User: The target is a rhodanese domain-containing protein from Thoracicalcarea, possibly a single domain of it: MNILLYTIRKKFSGVQHVSTDTVYGWLVPRPRADLLLLDTRSAAEFGVSRLPGAVHLDPDSDDATVRRTLTRHLPPPAAGAERERTTIACYCSVGYRSSVTAQRLNALRAQPAAAEPPLPGYEAVNIEGSIFKWANEGKPLEGADGQPTRFVHPYDKIFGRLLDKSLWKFPEKQ

The starting minibinder is: MRRRRRNAEDREEARKFLEELEEELRSGKISEEEAIERFIEMLTRFPNDVSEDFLAEFYEFFERLKQ

Modelled complex:
């Protein structure tokens, strides 16, 4: 685990990596209004479970789809106050795909959209250890039906070894 | 699920790099720390979807050495 997380942090040194405990503190006792949890896994993985209130972003989405997703889910500026900033906390299984996505979102923020209005201010960050670490720590998860669950799609047999086997769930085949 | 587009030339080059790294580590020519640093350098040379695949392979190799 630690070697993998170190490797990811070093590869994506321009992305902020935040702990699962920090993100948990942002959700409890109630979620921050300026927080968006972004699940950067496949639809099959997301369909098994997600962090509470997470929004799915297909990693293969084009920039226009990404912009529309963010516009739909970013809170508007409250009273038109100065540069309100949303934290977009990205996660995947272990943090690689989500670090790619966080880097992409921060680059996109810096580019004007020729055909679309500018996005609200945000900073994209990676949840270090992602859903595997979160689940292993016993932190809360939701199923597709909105009900609590402990289970997580293990991604594959190699990375799945980082997830406690008692927490494994595959769509329909398990 | 990890069916992003792949560059066959990059994958072949990355695989050869990883095979050399694993042999050097197994033979004791380099330390574990040196192997990790060289693997991080490899990850910066290849497209992200290629790099993710080899991250999984490197992790599996590294775990097998500890057993």
């Amino acid at each position: 685990m630690n070697i993998l997380l170190y490797t990811i942090r070093k590869k994506f040194s321009g992305v902020q990596h935040v702990s699962t405990d920090t993100v948990y503190g942002w959700l409890v006792p109630r979620p921050r209004a300026d927080l968006l949890l972004l699940d950067t896994r496949s639809a099959a993985e997301f369909g098994v479970s997600r962090l509470p209130g997470a929004v799915h972003l297909d990693p293969d989405s084009d920039d226009a789809t990404v912009r529309r997703t963010l516009t739909r889910h970013l809170p508007p500026p409250a009273a038109g106050a100065e540069r309100e900033r949303t934290t977009i906390a990205c996660y995947c299984s272990v943090g690689y795909r989500s670090s790619v996505t966080a880097q992409r979102l921060n680059a996109l923020r810096a580019q004007p959209a020729a055909a679309e209005p500018p996005l609200p201010g945000y900073e994209a960050v990676n949840i270090e250890g992602s859903i595997f670490k979160w689940a292993n720590e016993g932190k809360p998860l939701e199923g597709a039906d909105g009900q609590p669950t402990r289970f997580v799609h293990p991604y594959d047999k190699i990375f799945g070894r980082l997830l406690d086997k008692s927490l494994w769930k595959f769509p329909e085949k398990q | 699920m990890r069916r992003r587009r792949r560059n066959a030339e990059d994958r072949e080059e990355a695989r050869k790099f990883l095979e050399e790294l694993e042999e050097e580590l197994r033979s004791g020519k380099i330390s574990e720390e040196e192997a990790i640093e060289r693997f991080i350098e490899m990850l910066t040379r290849f497209p992200n979807d290629v790099s993710e695949d080899f991250l999984a392979e490197f992790y599996e190799f590294f775990e097998r050495l500890k057993q």

Advisor: All structures and outcomes here come from computed predictions, not from measurements of binding.

User: What happens when the first candidate changes the binder with D53R and A56V?

Advisor: The pair is predicted to be advantageous and is carried forward. Both changes lie in helix 3. D53 has no stable partner, whereas R53 forms a salt bridge with target D156 and lies against I158 and F159. V56 keeps the alanine's contacts with target I158 and F159 and also reaches L162. Complementary charge and fuller hydrophobic packing could each contribute.

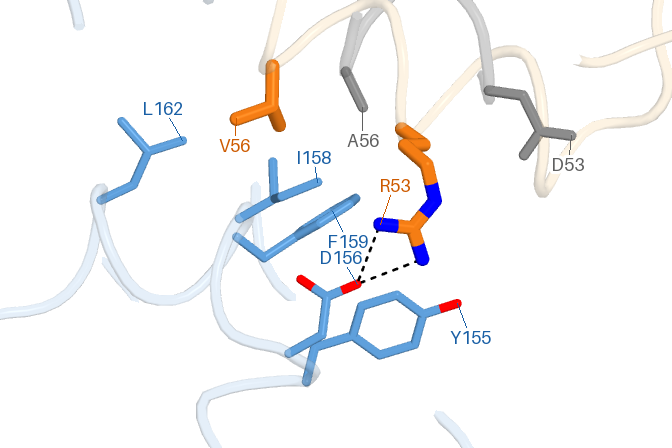
A56V and D53R near target D156, I158, F159 and L162, with old side chains in gray, new ones in orange and target residues in blue. These views use one predicted model apiece and draw its polar contacts as dashes; the description keeps to bonds found in a majority of the models.

User: What about E52W with Y59I?

Advisor: This candidate is predicted to be damaging and is dropped. W52 retains contact with target Y96, R97 and F159 and adds Y155, but loses the glutamate's salt bridge to R97. Further along helix 3, I59 touches target I3 as well as L4. The added contacts bring no benefit, and either change could be responsible.

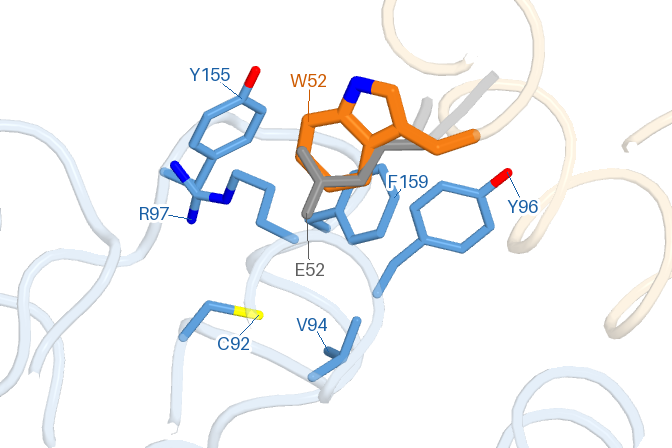
E52W beside target Y96, R97, Y155 and F159.

User: And S51D with E52R?

Advisor: The prediction is severely damaging, so neither is kept. In the best design so far, S51 rests on target Y96 and E52 pairs with R97. The candidate has no reliable placement on the target, so its contacts cannot be read. An arginine might repel R97, or an aspartate might sit poorly against the Y96 ring.

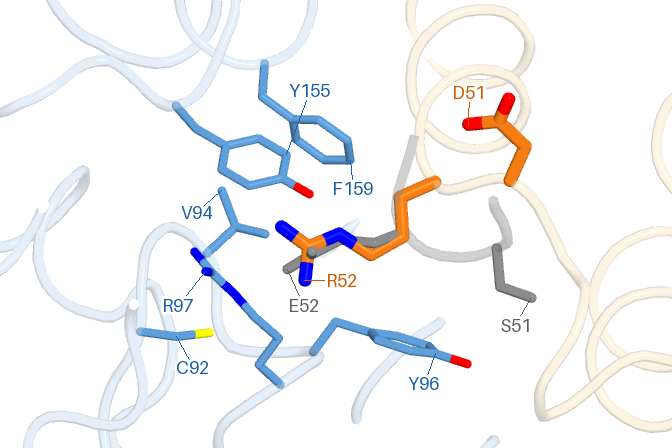
E52R and S51D with target Y96, R97 and F159.

User: How does E52A with Y59I fare?

Advisor: It is predicted to be highly damaging and is discarded. The binding arrangement is again too uncertain to interpret. Y59I also accompanied W52, with a milder loss, which suggests that alanine leaves too little side chain to meet target Y96, R97 and F159.

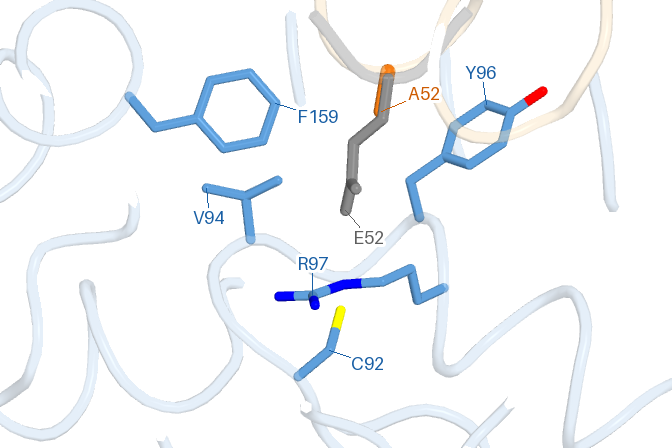
E52A with target Y96, R97 and F159.

User: What do E60Q and F62Y do?

Advisor: They are predicted to be tolerated, leaving the best design so far unchanged. In helix 3, Q60 trades a salt bridge with target R161 for a hydrogen bond to the I158 backbone, while still touching R161. Y62 meets target I3 just as phenylalanine does. The salt bridge appears replaceable.

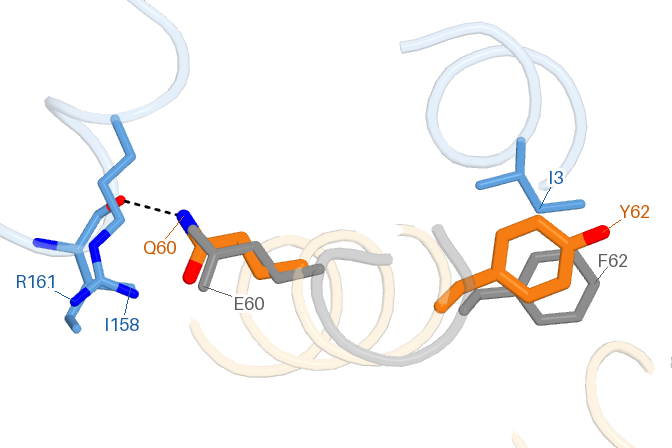
E60Q and F62Y near target I3, I158 and R161.

User: What if the candidate has I40N and L55A?

Advisor: That combination is predicted to be damaging and is set aside. I40, in helix 2, lies against target T7, K10 and K11, but N40 offers only a hydrogen bond to T7. L55, in helix 3, nestles among target L4, T7, I8 and Y96, whereas A55 merely grazes L4. Lost hydrophobic packing is the likely cost, though the two changes cannot be separated.

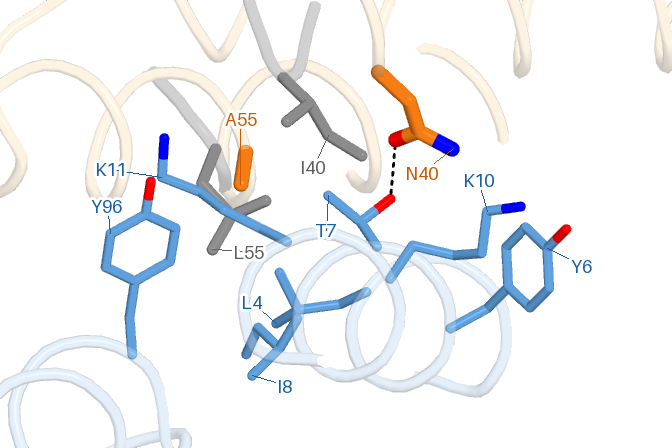
I40N and L55A facing target L4, T7, I8, K10, K11 and Y96.

User: How about E52N with E60F?

Advisor: The pair is predicted to be strongly advantageous, and both changes enter the best design so far. N52 stays against target Y96 and F159 without the salt bridge to R97. F60 gives up the salt bridge to target R161 and instead lies across I158, R161 and L162. The ring may cover this largely hydrophobic patch better, and a neutral amide may be easier to bury than a charge. Losing the R97 salt bridge is thus unlikely to explain the earlier setbacks at 52 by itself.

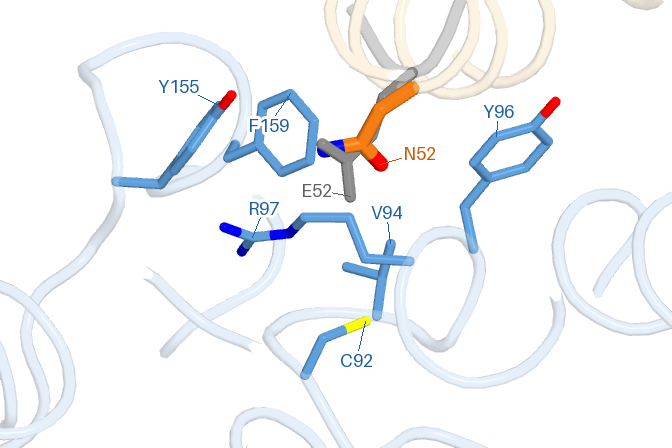
E52N beside target Y96, R97 and F159.

User: What is the outcome for I40V and L55F?

Advisor: Together they are predicted to be damaging, and neither is retained. V40 touches target K11 but no longer T7 or K10. F55 has the same partners as leucine: target L4, T7, I8 and Y96. Binder E33 also loses its hydrogen bond to target Y6 and salt bridge to K10. Valine may be too short, or the ring may shift the fit.

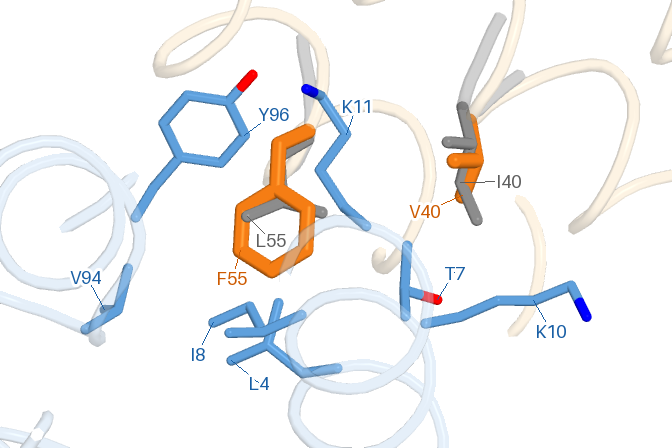
L55F and I40V near target L4, T7, I8, K10, K11 and Y96.

User: And N48V with Y59H?

Advisor: This candidate is predicted to be advantageous and becomes the best design so far. Early in helix 3, V48 keeps the contacts with target Y96 and V100 and adds R97, plausibly suiting their nonpolar surfaces better than asparagine. H59 lets go of target I3 and L162, keeps L4, and gains contact with M1, including a hydrogen bond to its backbone. Either change could supply the gain.

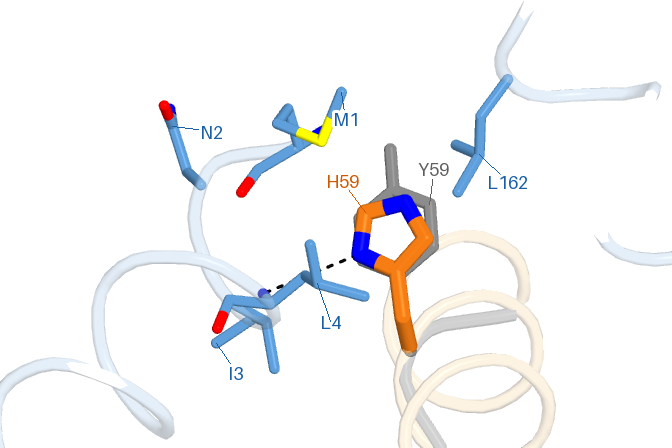
Y59H near target M1, I3, L4 and L162.

User: What comes of S51V and F62M?

Advisor: A damaging effect is predicted, so both are left out. V51 makes only glancing contact with target Y96, where serine sits against the ring, and M62 still meets target I3. Binder V48 loses target R97, and binder F60 loses I158. A branched side chain at 51 may disturb how helix 3 settles, but F62M could also matter.

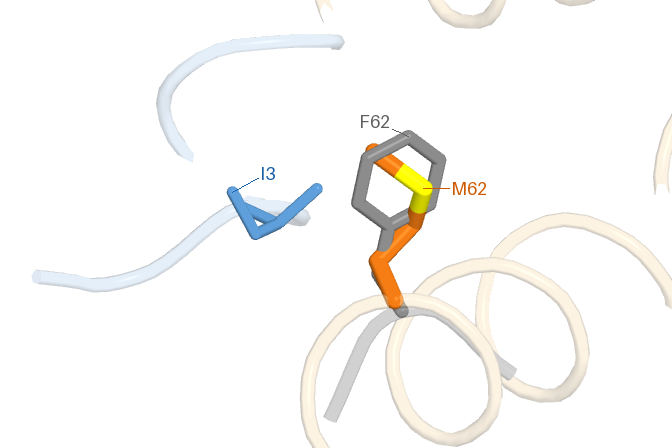
F62M beside target I3.

User: What about R3K and A14L in the binder?

Advisor: They are predicted to be advantageous, and both are carried forward. Neither position 3, in the N-terminal loop, nor 14, in helix 1, holds a lasting contact with the target before or after. Elsewhere, binder I36 and F39 gain contact with target T7, and E37 with K10. Leucine might steady the binder's fold, but direct contacts do not explain the result.

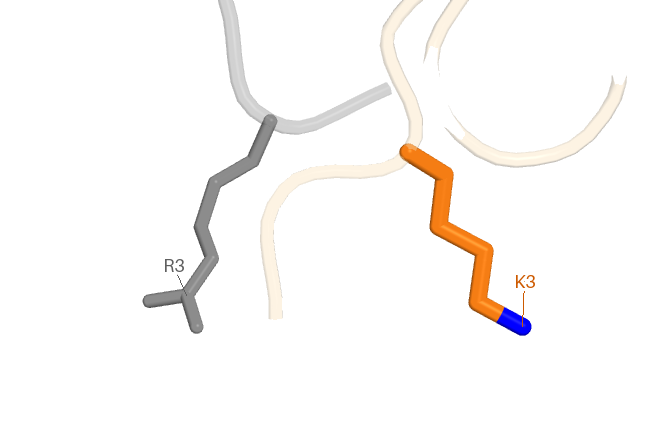
R3K, with the old binder overlaid on the new pose and no target residue near enough to draw.

User: How do E23R and I36V compare?

Advisor: The prediction is neutral, and the best design so far stands. Position 23, in helix 1, makes no persistent target contact with either charge. In helix 2, V36 preserves the contacts with target Y6 and T7 and adds I3, so a smaller hydrophobic residue seems sufficient.

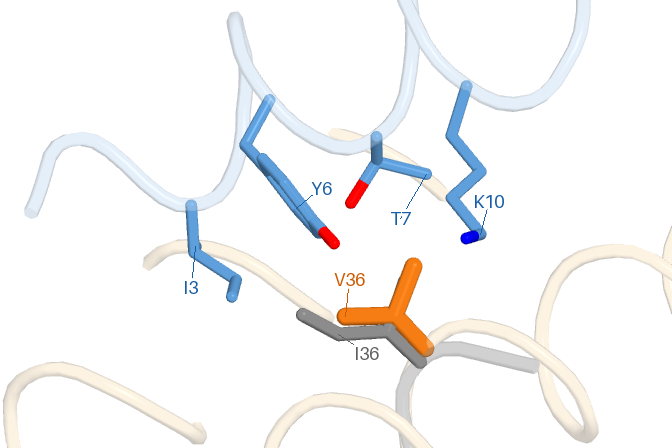
I36V near target I3, Y6 and T7.

User: What happens with F46Y and S51V?

Advisor: The candidate is predicted to be damaging and is not adopted. Loop position 46 has no regular target partner with either ring. V51 still touches target Y96, but binder L43 loses target K11 and Y96, and binder V48 loses V100. This part of the interface may be slightly displaced.

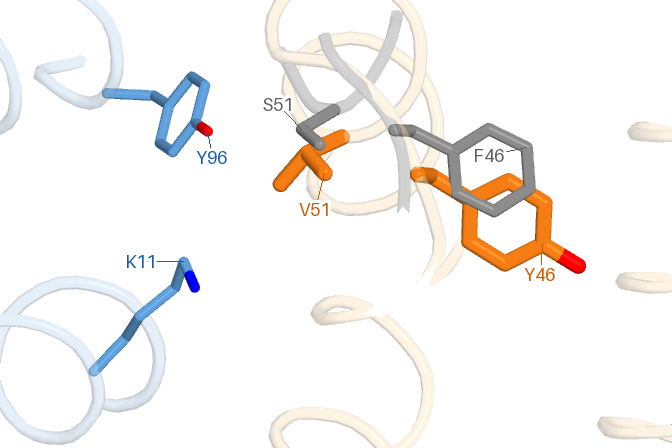
S51V and F46Y with target K11 and Y96.

User: And R11L with S51V?

Advisor: These are predicted to be very damaging and are dropped. Binder position 11, in helix 1, never engages the target stably, and V51 remains on Y96. Binder N52 gains a hydrogen bond to target Y155, but L43 again loses K11 and Y96, and I36 loses T7. S51V recurs in damaging candidates, making it suspect. The larger drop here hints at an additional, indirect cost from R11L.

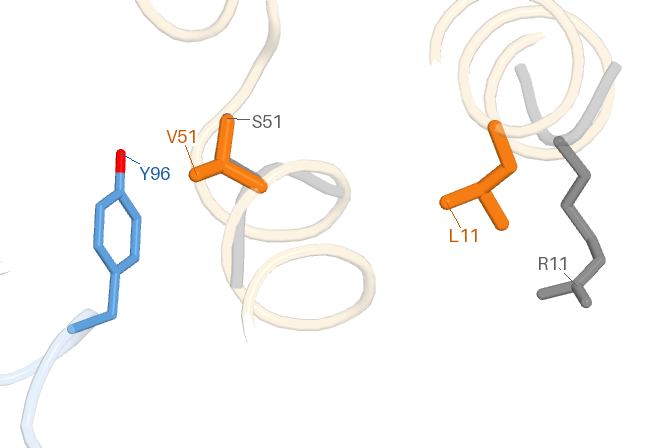
S51V and R11L, with target Y96.

User: What do S31N and E37D do?

Advisor: Both are predicted to be tolerated, though they are not carried forward. Loop position 31 has no consistent target contact either way. In helix 2, D37 keeps the salt bridge to target K10 but loses the glutamate's additional packing against it. Either acid seems to serve.

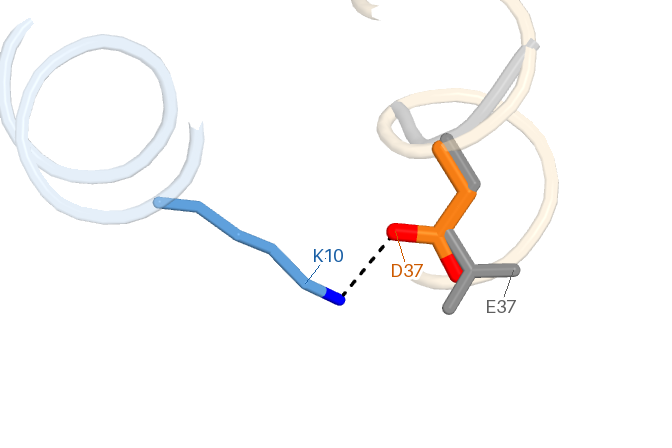
E37D beside target K10.

User: How does I36V with L43V turn out?

Advisor: Little difference is predicted, so the best design so far stays. V36 still meets target Y6 and T7. Also in helix 2, V43 keeps target K11 but loses Y96. That contact appears dispensable, so its loss alone probably does not explain the S51V results.

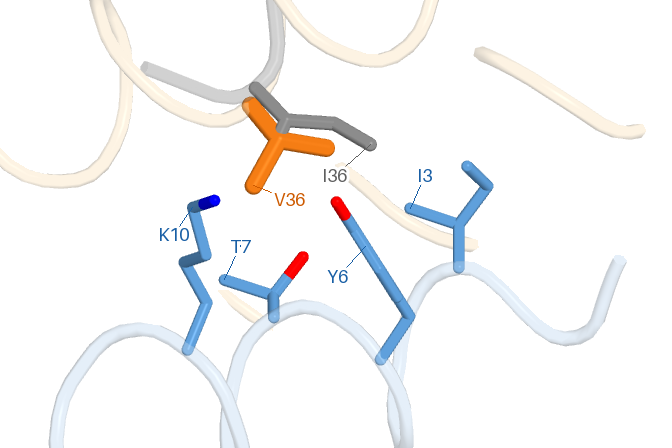
I36V beside target Y6 and T7.

User: What about binder R4Q with E37D?

Advisor: This pair is predicted to be neutral and is not kept. Position 4, in the N-terminal loop, forms no lasting target contact as arginine or glutamine. D37 again preserves the salt bridge with target K10, suggesting that charge matters more than length here.

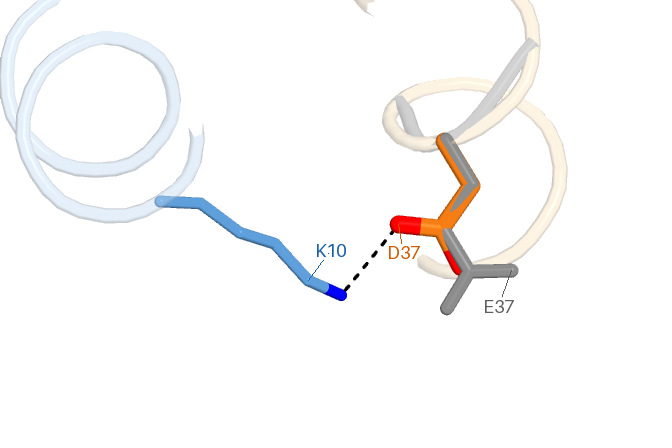
E37D next to target K10.

User: And I36V with F46Y?

Advisor: The candidate is predicted to be tolerated, without displacing the best design so far. V36 keeps target Y6 and T7 and adds I3, while Y46, like F46, has no stable target partner. Tolerance of F46Y here points to S51V as the likelier problem when those two are combined.

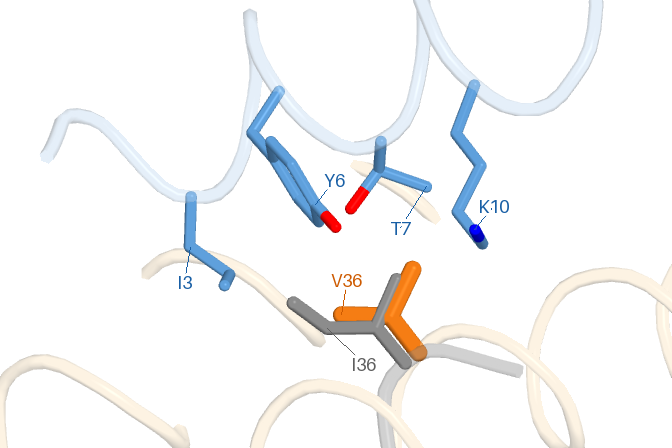
I36V with target I3, Y6 and T7.

User: Which design is best overall?

Advisor: It is the one carrying R3K, A14L, N48V, E52N, D53R, A56V, Y59H and E60F. Its interface is modelled with confidence, and it is predicted to be far better than the start.

Its sequence is: MRKRRRNAEDREELRKFLEELEEELRSGKISEEEAIERFIEMLTRFPVDVSNRFLVEFHFFFERLKQ

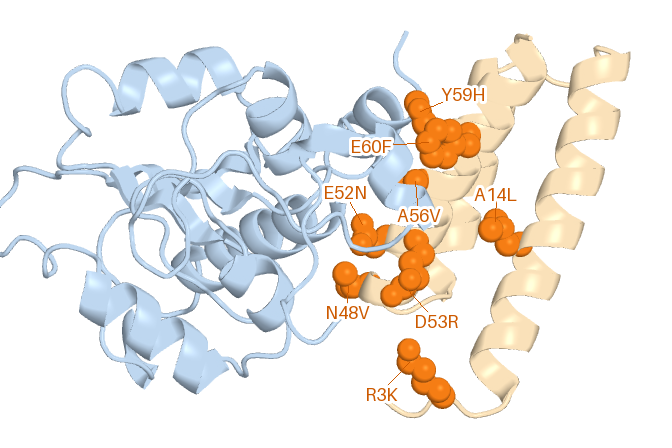
The whole final complex, with the target in pale blue, the binder in pale orange and side chains that differ from the start as orange spheres.

User: What does this target want from a binder?

Advisor: The predictions favor a largely hydrophobic face on helices 2 and 3, supported by a few charge pairs. Because the changes come in pairs, preferences at individual positions are inferences.

On helix 2, they favor isoleucine at 40 against target T7, K10 and K11, with phenylalanine at 39 also meeting T7. Hydrophobic positions 36 and 43 accept valine. Binder E33 and either acid at 37 complement target K10.

On helix 3, they favor leucine at 55 among target L4, T7, I8 and Y96. Around target Y96, they favor valine at 48, a small serine at 51 and a neutral, medium-sized asparagine at 52. Arginine at 53 pairs with target D156, while valine at 56 and phenylalanine at 60 cover the patch formed by I158, F159 and L162. Histidine at 59 meets target L4, and aromatic residues at 58 and 62 meet I3.

The predictions argue against valine or aspartate at 51, alanine, arginine or tryptophan at 52, isoleucine at 59, shrinking 40, resizing 55, and leucine at binder position 11. Salt bridges to target R97 and R161 appear unnecessary, and a close hydrophobic fit seems to matter more.